# Recognition of a Peroxiredoxin Family Protein by an Antibody Fv

The target is a peroxiredoxin family protein from Pseudomonadota: MSSKPLYVMLCSGEHEKIQLAAMVASVAAVSDRPVEVFVTMNAVLAFERGKSPAERYQGGHFHEMFKTQNVPDAIELFGQGKMLGEMKMWVCSMVLDLKHWDHDKHLTEDLFDGPMGLAKFLADSEGGELITI

The starting Fv, with residues numbered sequentially along each chain: VH: EVQLQESGPSLVKPSQTLSLTCSVTGDSKSYRLWSWIRKFPGNKLEYMGYINNDGKTKYHPSLKSRISITRDTSKNQYYLQLNSVTTEDTATYYCARGNFIYWGQGTSVTVSS VL: DIVLTQSPATLSVTPGDSVSLSCRASQSTFNWNHWYQQKSHESPRLLIKYADTLESGIPSRFSGSGSGTDFTLSINSVETEDFGMYFCQQLRKWPYTFGGGTKLEIK

This is the structural model for those sequences.
Amino acid sequence: MSSKPLYVMLCSGEHEKIQLAAMVASVAAVSDRPVEVFVTMNAVLAFERGKSPAERYQGGHFHEMFKTQNVPDAIELFGQGKMLGEMKMWVCSMVLDLKHWDHDKHLTEDLFDGPMGLAKFLADSEGGELITI
Amino acid sequence: EVQLQESGPSLVKPSQTLSLTCSVTGDSKSYRLWSWIRKFPGNKLEYMGYINNDGKTKYHPSLKSRISITRDTSKNQYYLQLNSVTTEDTATYYCARGNFIYWGQGTSVTVSS
Amino acid sequence: DIVLTQSPATLSVTPGDSVSLSCRASQSTFNWNHWYQQKSHESPRLLIKYADTLESGIPSRFSGSGSGTDFTLSINSVETEDFGMYFCQQLRKWPYTFGGGTKLEIK
Repeated sequence: MSSKPLYVMLCSGEHEKIQLAAMVASVAAVSDRPVEVFVTMNAVLAFERGKSPAERYQGGHFHEMFKTQNVPDAIELFGQGKMLGEMKMWVCSMVLDLKHWDHDKHLTEDLFDGPMGLAKFLADSEGGELITI
Repeated sequence: EVQLQESGPSLVKPSQTLSLTCSVTGDSKSYRLWSWIRKFPGNKLEYMGYINNDGKTKYHPSLKSRISITRDTSKNQYYLQLNSVTTEDTATYYCARGNFIYWGQGTSVTVSS
Repeated sequence: DIVLTQSPATLSVTPGDSVSLSCRASQSTFNWNHWYQQKSHESPRLLIKYADTLESGIPSRFSGSGSGTDFTLSINSVETEDFGMYFCQQLRKWPYTFGGGTKLEIK
């Protein structure tokens, strides 16, 4: 089985998009695949510290269905993938600058490895598979 | 094929520290957790804790004050220390790779005076 | 903690019988549930991962099903090498926990 790294650019703030990214990343990471996730644009807002699953997403047709079916939240899945496999999570430095945020104060605790610029993420991804959600 | 082998004392006295080593051979690429699990008499399994590729650890709450899991990546070894043992720590101790495909043989430890 | 309750505790069968082992979780684990076999004097062996996915190298007579709180391991036509202990495990929520086991023994 190839262990080619997986690079996930996560842009959407919609509930099902972030949920899918978490499922893809966590499954890949626990299946012996290195995973790097670059959280940018609208998606960054879903990781604001102190937001509940009911508050963190920006719509999505599946939003109410996910709530009523008690599916595992995307933040939980990312955390499990990071602890059970090799997963790095990066947040777009431009978005942090625009929001005047610090990743270790304003974002989900113990999830992000730090800020990253798009150019570096793209350069790093040249050796793996890149998907955008 | 990854192989894991536990080593350490088979007998430890109460109040002492149990120290075990997990030696890993074969393809040891580090995309997984390295875990310690124990099996008590009576077939009860307890996931004691783990250490990940970044050196972060997580410990079972009941052991948190007395357990330490560490590693030496240059030797491909992972270590368990359990302080202040009692007879209730008598068990077979296993190390395992994260997705639990690869387990060591286990090492039997008796805590007795 | 998520408690996993396995039943029956002991299952006595004749080779050739088909059996099902139950694992019930105190709260949903979704599909983050694994099954292990442990024979006498051996290490645990992963059989089924994520509730229903057979691990490579495991005979096709083993299968898993279920989701949420109710999980089943099925063995179609038990063979003599299948006798031993079977454990389920949840990986949904820390601390990760195991069931108490089911002993599969010869009748």

Every structure and every outcome below was computed, not measured; the labels rest on predicted interfaces, not on experimental affinities.

## Trial 1: L:F30L + L:W32I

Two CDR-L1 mutations, L:F30L and L:W32I, were tested together on the starting design. Predicted binding was reduced, and the starting design remained the current lead. In that lead, L:F30 lay against target N70, V71 and P72, while L:W32 covered target L77 and Q80. The model could not place either new side chain reliably. A likely reason is that the aliphatic replacements, though still greasy, lacked the broad aromatic surfaces that had covered this patch. The pair does not show which loss mattered more.

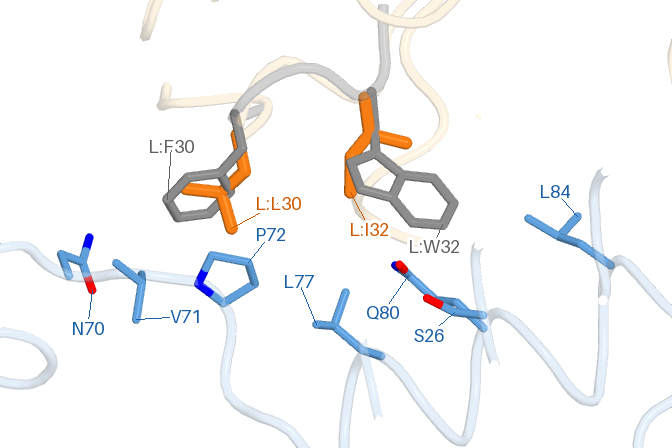
Close-up of L:F30L and L:W32I laid onto the earlier design's pose, with the old side chains gray, the new ones orange and target residues, including N70, V71, P72, L77 and Q80, blue. Each close-up shows one of several predicted models, with close polar atoms joined by dashes; the text goes by what most predictions agree on, which may be fewer bonds.

## Trial 2: H:D54T + L:F30L

This trial joined H:D54T in CDR-H2 to L:F30L in CDR-L1. The modelled interaction got weaker, so the current lead was kept. H:D54 sat near target D113, a pairing of two negative charges, and threonine removed that charge. L:F30 again gave up its aromatic contact with target N70, V71 and P72. Neither replacement had a dependable modelled position. Relieving the like charges was evidently not enough to rescue the pair, perhaps because the light chain lost aromatic surface.

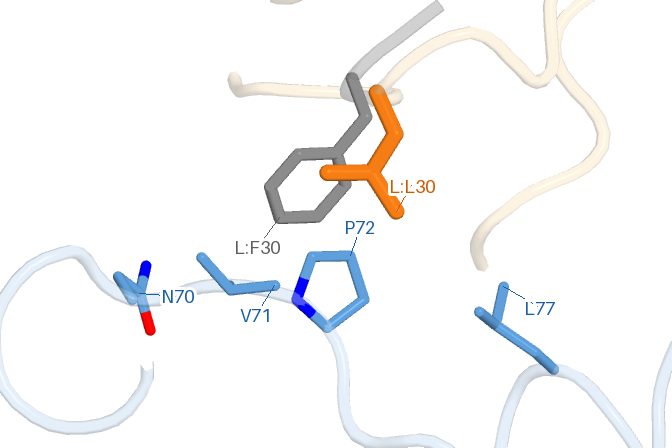
Close-up of L:F30L near target N70, V71, P72 and L77.

## Trial 3: H:D54E + L:W32V

H:D54E, in CDR-H2, was combined with L:W32V, in CDR-L1. The change was predicted to be deleterious, and the lead was unchanged. Glutamate kept the negative charge that already faced target D113, so it offered no electrostatic relief. Valine is far smaller than the tryptophan that had rested on target L77 and Q80, and the lost surface may explain part of the decline. Contacts for both new residues were too uncertain to divide the blame.

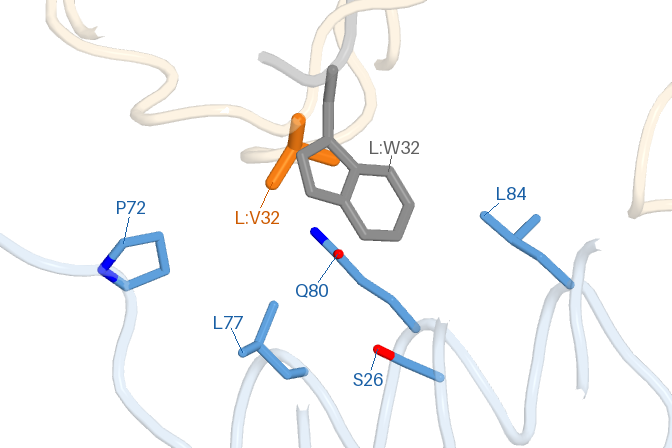
Close-up of L:W32V near target S26, P72, L77, Q80 and L84.

## Trial 4: H:Y31S + L:R92N

Here H:Y31S in CDR-H1 accompanied L:R92N in CDR-L3. Predicted affinity fell, and the current lead stood. Before the change, H:Y31 touched target P34 and E86, while L:R92 formed a salt bridge with target E76. Serine is much smaller than tyrosine, and asparagine carries no charge to answer the glutamate. Losing that charge pairing probably hurt, but the uncertain variant model cannot separate its effect from that of the heavy-chain mutation.

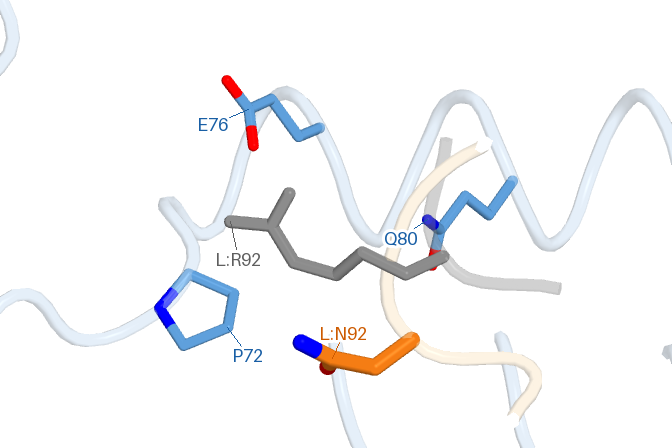
Close-up of L:R92N near target P72, E76 and Q80.

## Trial 5: H:N99D + L:Y50W

The mutations were H:N99D in CDR-H3 and L:Y50W in CDR-L2. Together they were predicted to weaken binding, leaving the lead as it was. H:N99 had made only marginal contact with target V30 and D32, whereas L:Y50 had packed against V30. Aspartate placed a negative charge in the neighborhood of target D32, a plausible source of repulsion. Tryptophan kept an aromatic ring at position 50, yet no secure contact emerged for it, so its own effect is unresolved.

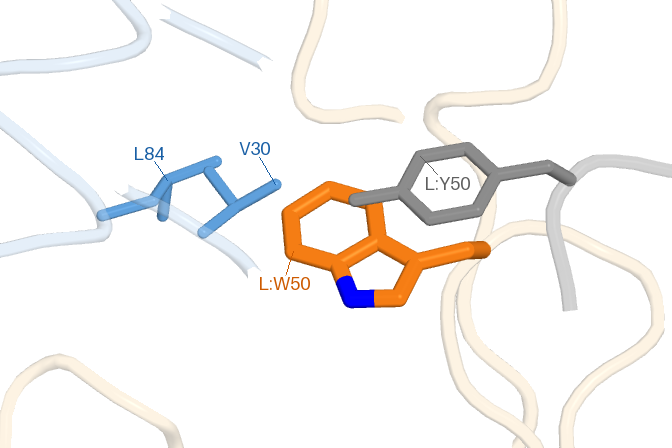
Close-up of L:Y50W near target V30 and L84.

## Trial 6: H:L33N + H:N99G

Two heavy-chain residues changed: H:L33N in CDR-H1 and H:N99G in CDR-H3. Predicted binding was essentially unchanged, and the mutations were not carried forward. H:L33 had packed on target M83. Asparagine kept that contact, reached L84 and added side-chain hydrogen bonds to the backbone of target K82, M83 and G85. Glycine at position 99 formed a backbone-to-backbone hydrogen bond with L84. New polar contacts may have been offset by the loss of a nonpolar side chain at the methionine.

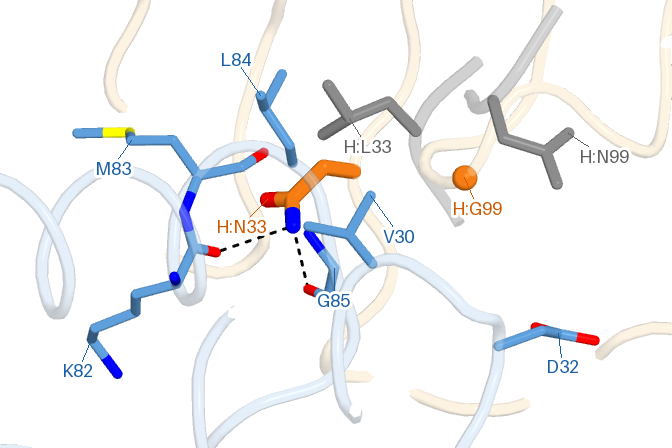
Close-up of H:L33N and H:N99G near target V30, D32, K82, M83, L84 and G85.

## Trial 7: H:Y31S + L:W32Y

H:Y31S in CDR-H1 was paired with L:W32Y in CDR-L1. The modelled interaction became weaker, and the lead was retained. H:Y31 had contacted target P34 and E86; L:W32 had covered L77 and Q80. Tyrosine is aromatic, but it is smaller than tryptophan and brings a polar hydroxyl. That difference could matter on this patch, though the serine mutation may have contributed as well, and neither new side chain was placed with confidence.

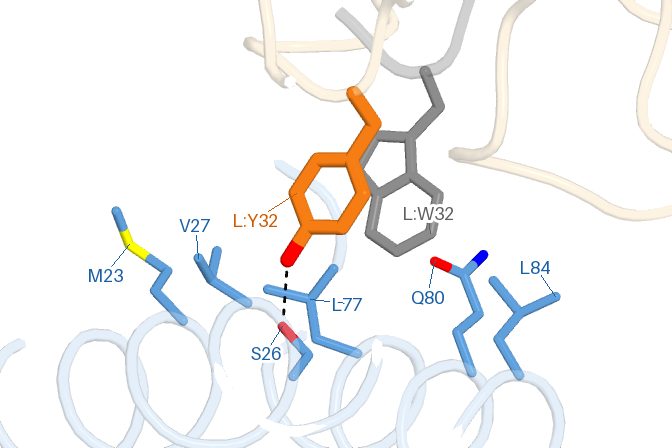
Close-up of L:W32Y near target M23, S26, V27, L77, Q80 and L84.

## Trial 8: H:I101K + L:W94M

The next pair was H:I101K in CDR-H3 and L:W94M in CDR-L3. It was predicted to be beneficial, and both mutations were carried into a new current lead. Neither residue held a steady contact with the target before or after the change. The contacts therefore do not explain the gain, and the pair leaves the credit undivided.

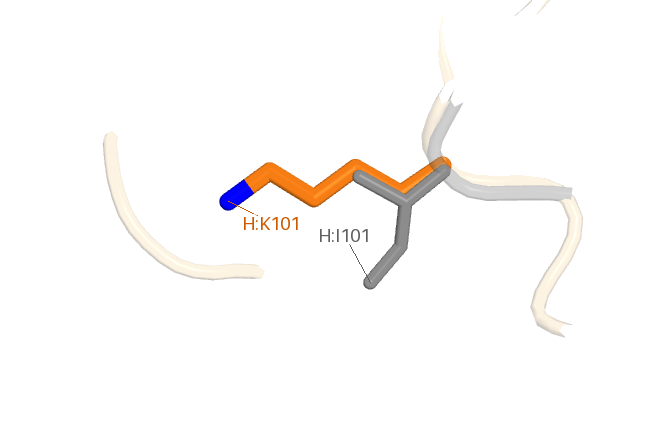
Close-up of H:I101K with the old binder laid onto the new pose; no target residue lies close enough to be drawn.

## Trial 9: L:W32L + L:Y96T

On the updated lead, L:W32L in CDR-L1 was tried with L:Y96T in CDR-L3. Predicted binding was reduced, and neither mutation was kept. L:W32 still covered target L77 and Q80, while L:Y96 had no steady target contact. Leucine is nonpolar but offers less surface than tryptophan, which may account for some of the loss. The new side chains had no reliable modelled contacts, and the role of threonine stays open.

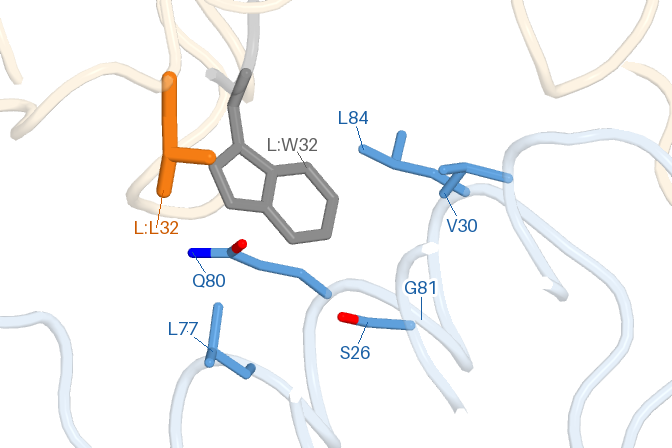
Close-up of L:W32L near target S26, V30, L77, Q80, G81 and L84.

## Trial 10: L:F30Y + L:W32Q

Both mutations, L:F30Y and L:W32Q, fell in CDR-L1. The pair was predicted to be deleterious, so the current lead stayed in place. L:F30 had packed on target V71 and P72; tyrosine kept only the P72 contact. Glutamine exchanged tryptophan's packing on L77 and Q80 for a hydrogen bond to Q80. Elsewhere, H:N99 gained hydrogen bonds with the backbone of V30 and L84. These polar gains apparently did not repay the lost nonpolar packing.

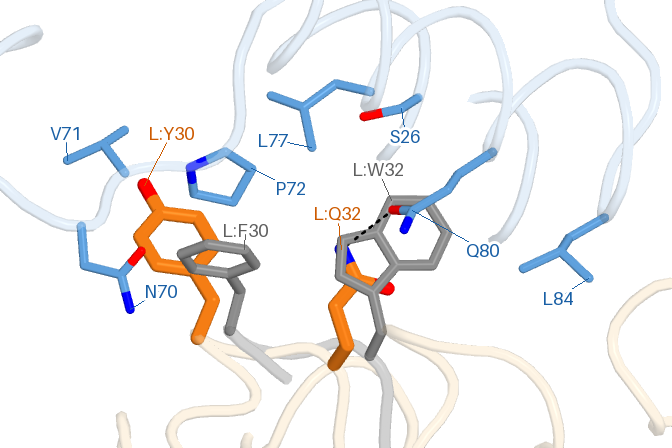
Close-up of L:F30Y and L:W32Q near target S26, N70, V71, P72, L77, Q80 and L84.

## Trial 11: L:F30V + L:R92S

L:F30V in CDR-L1 was coupled with L:R92S in CDR-L3. Predicted affinity fell sharply, and the lead did not change. The starting contacts were aromatic packing of L:F30 on target V71 and P72 and a salt bridge from L:R92 to E76. Valine has less surface and no ring; serine has no positive charge. Losing both kinds of contact at once is a reasonable explanation for the large drop, although the variant's own pose was unreliable.

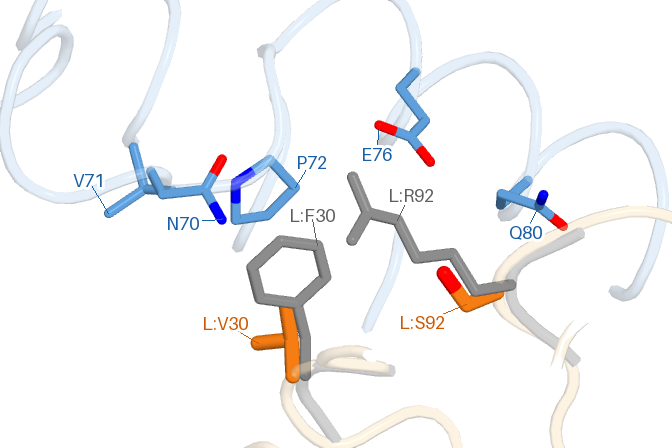
Close-up of L:F30V and L:R92S laid onto the earlier design's pose, near target N70, V71, P72, E76 and Q80.

## Trial 12: L:D52S + L:Y96F

L:D52S in CDR-L2 was introduced with L:Y96F in CDR-L3. Predicted binding was improved, and both mutations entered the new current lead. Neither original residue had a steady target contact. Serine 52 gained none, but phenylalanine 96 packed on target M83, and L:S28 elsewhere formed a hydrogen bond with N70. Removing tyrosine's hydroxyl leaves a less polar ring, which plausibly suits the methionine. The share owed to L:D52S is unknown.

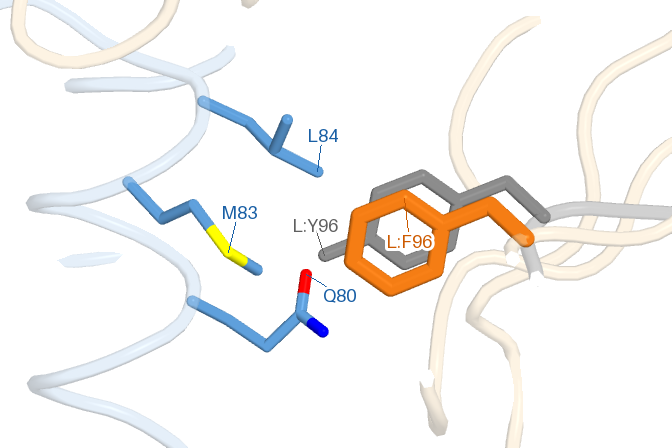
Close-up of L:Y96F near target Q80, M83 and L84.

## Trial 13: H:R32L + L:Y50R

This variant carried H:R32L in CDR-H1 and L:Y50R in CDR-L2. It was predicted to weaken binding, and the lead was preserved. H:R32 had no steady contact in that lead; leucine packed on target K82 and M83. At position 50, arginine still touched V30, as tyrosine had. However, L:S28 lost its hydrogen bond to N70, and L:F30 lost its packing there. Trading an aromatic ring for a charged chain beside a valine may have been unfavorable.

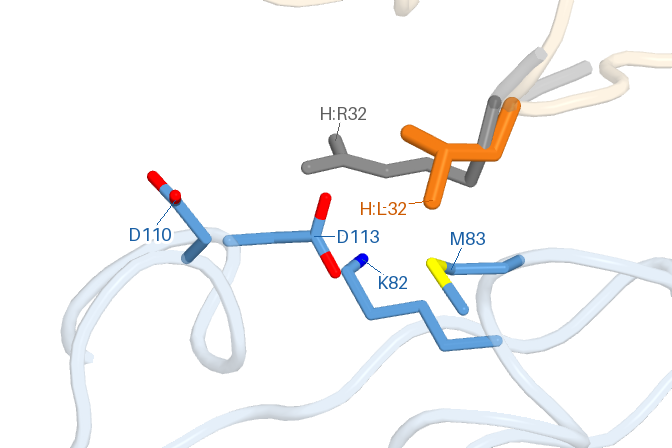
Close-up of H:R32L near target K82, M83, D110 and D113.

## Trial 14: H:G98Y + H:N99D

Adjacent CDR-H3 residues were changed by H:G98Y and H:N99D. The modelled interaction weakened, and the lead remained in force. H:G98 had skimmed target M83 and L84, and tyrosine only grazed L84. H:N99 had lightly touched D32 and L84; aspartate held no steady contact. The whole pose shifted, bringing H:D54 near D110 while H:K56 gained a salt bridge with E109. Light-chain packing on N70, V71 and P72 was partly lost. Added negative charge near D32 may have contributed.

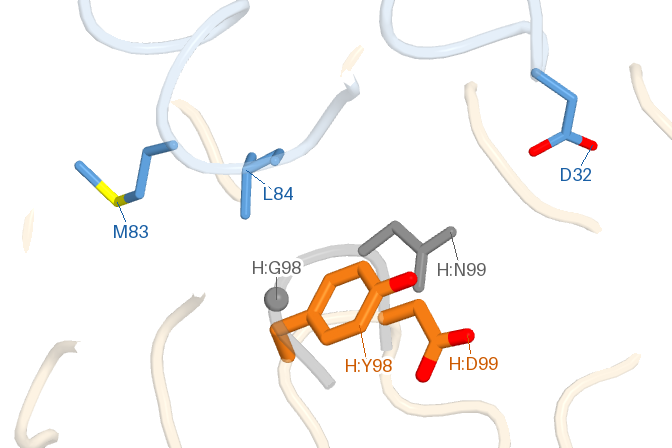
Close-up of H:G98Y and H:N99D near target D32, M83 and L84.

## Trial 15: H:W34R + L:L91F

H:W34R in CDR-H1 was tested alongside L:L91F in CDR-L3. The modelled interaction became much stronger, and the pair was carried forward as the new current lead. H:W34 had no steady target contact, nor did its arginine replacement. Position 91 kept its backbone hydrogen bond to target Q80 and its packing on L84 after the change, and H:N99 newly packed on L84. Phenylalanine's larger nonpolar surface may help there, but these modest contact changes do not fully explain so large a gain.

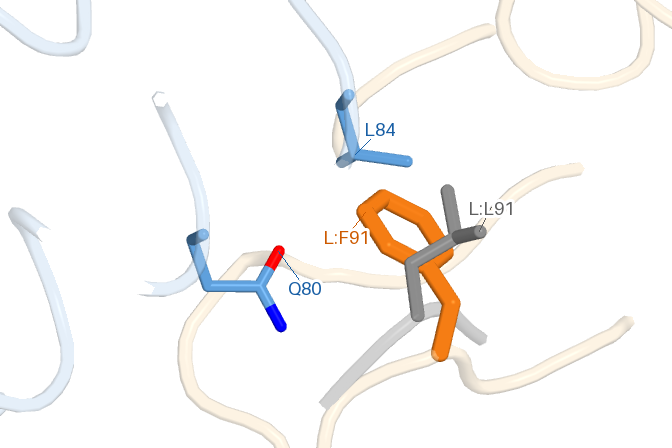
Close-up of L:L91F near target Q80 and L84.

## Trial 16: L:R92N + L:F96M

Two CDR-L3 mutations, L:R92N and L:F96M, were made together. Predicted affinity dropped steeply, and the current lead was left intact. L:R92 had both packed on target E76 and formed a salt bridge with it, while L:F96 had packed on M83. Asparagine lacks the positive charge, and methionine lacks the aromatic ring. Loss of the charge pairing offers a likely partial explanation, but neither new residue could be placed securely.

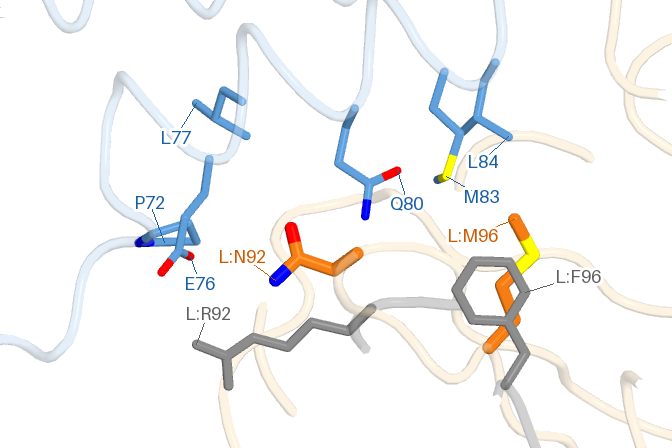
Close-up of L:R92N and L:F96M near target P72, E76, L77, Q80, M83 and L84.

## The final design

The best design overall was the lead from Trial 15, carrying H:W34R, H:I101K, L:D52S, L:L91F, L:W94M and L:F96. It was predicted to bind far better than the start, with moderate confidence in its modelled interface: VH: EVQLQESGPSLVKPSQTLSLTCSVTGDSKSYRLRSWIRKFPGNKLEYMGYINNDGKTKYHPSLKSRISITRDTSKNQYYLQLNSVTTEDTATYYCARGNFKYWGQGTSVTVSS VL: DIVLTQSPATLSVTPGDSVSLSCRASQSTFNWNHWYQQKSHESPRLLIKYASTLESGIPSRFSGSGSGTDFTLSINSVETEDFGMYFCQQFRKMPFTFGGGTKLEIK

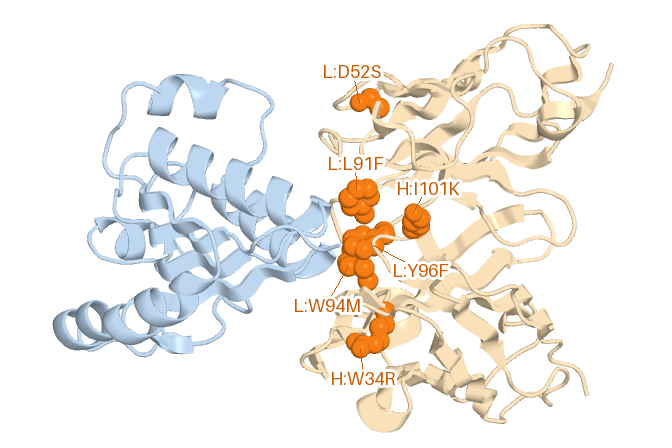
The whole final complex, with the target pale blue, the binder pale orange and the side chains that differ from the start shown as orange spheres.

## What this target wants from a binder

The predictions favor a light chain that presents aromatic surface to the target. L:F30 packs on N70, V71 and P72, and L:W32 spans P72, E76, L77 and Q80. Every replacement tried at either position, including tyrosine, belonged to a weaker pair, so keeping phenylalanine and tryptophan is the safer choice. L:Y50 beside V30 also looks worth keeping, though tryptophan and arginine were tested there only with partners.

A positive charge is favored at L:92, opposite E76; asparagine and serine both appeared in losing pairs. Phenylalanine is favored at L:91 near L84 and at L:96 near M83, with the credit shared in each case.

On the heavy chain, H:L33 and H:Y50 meet M83. Asparagine at 33 was tolerated alongside H:N99G. H:N99 contacts L84, and aspartate there is best avoided, since both pairs containing it weakened. Serine at H:31 fared no better. H:K56 pairs its positive charge with D110 in the final model, but it was never varied.

The gains that came with H:W34R, H:I101K, L:W94M and L:D52S lack a direct contact explanation, so they are better treated as observations than as rules.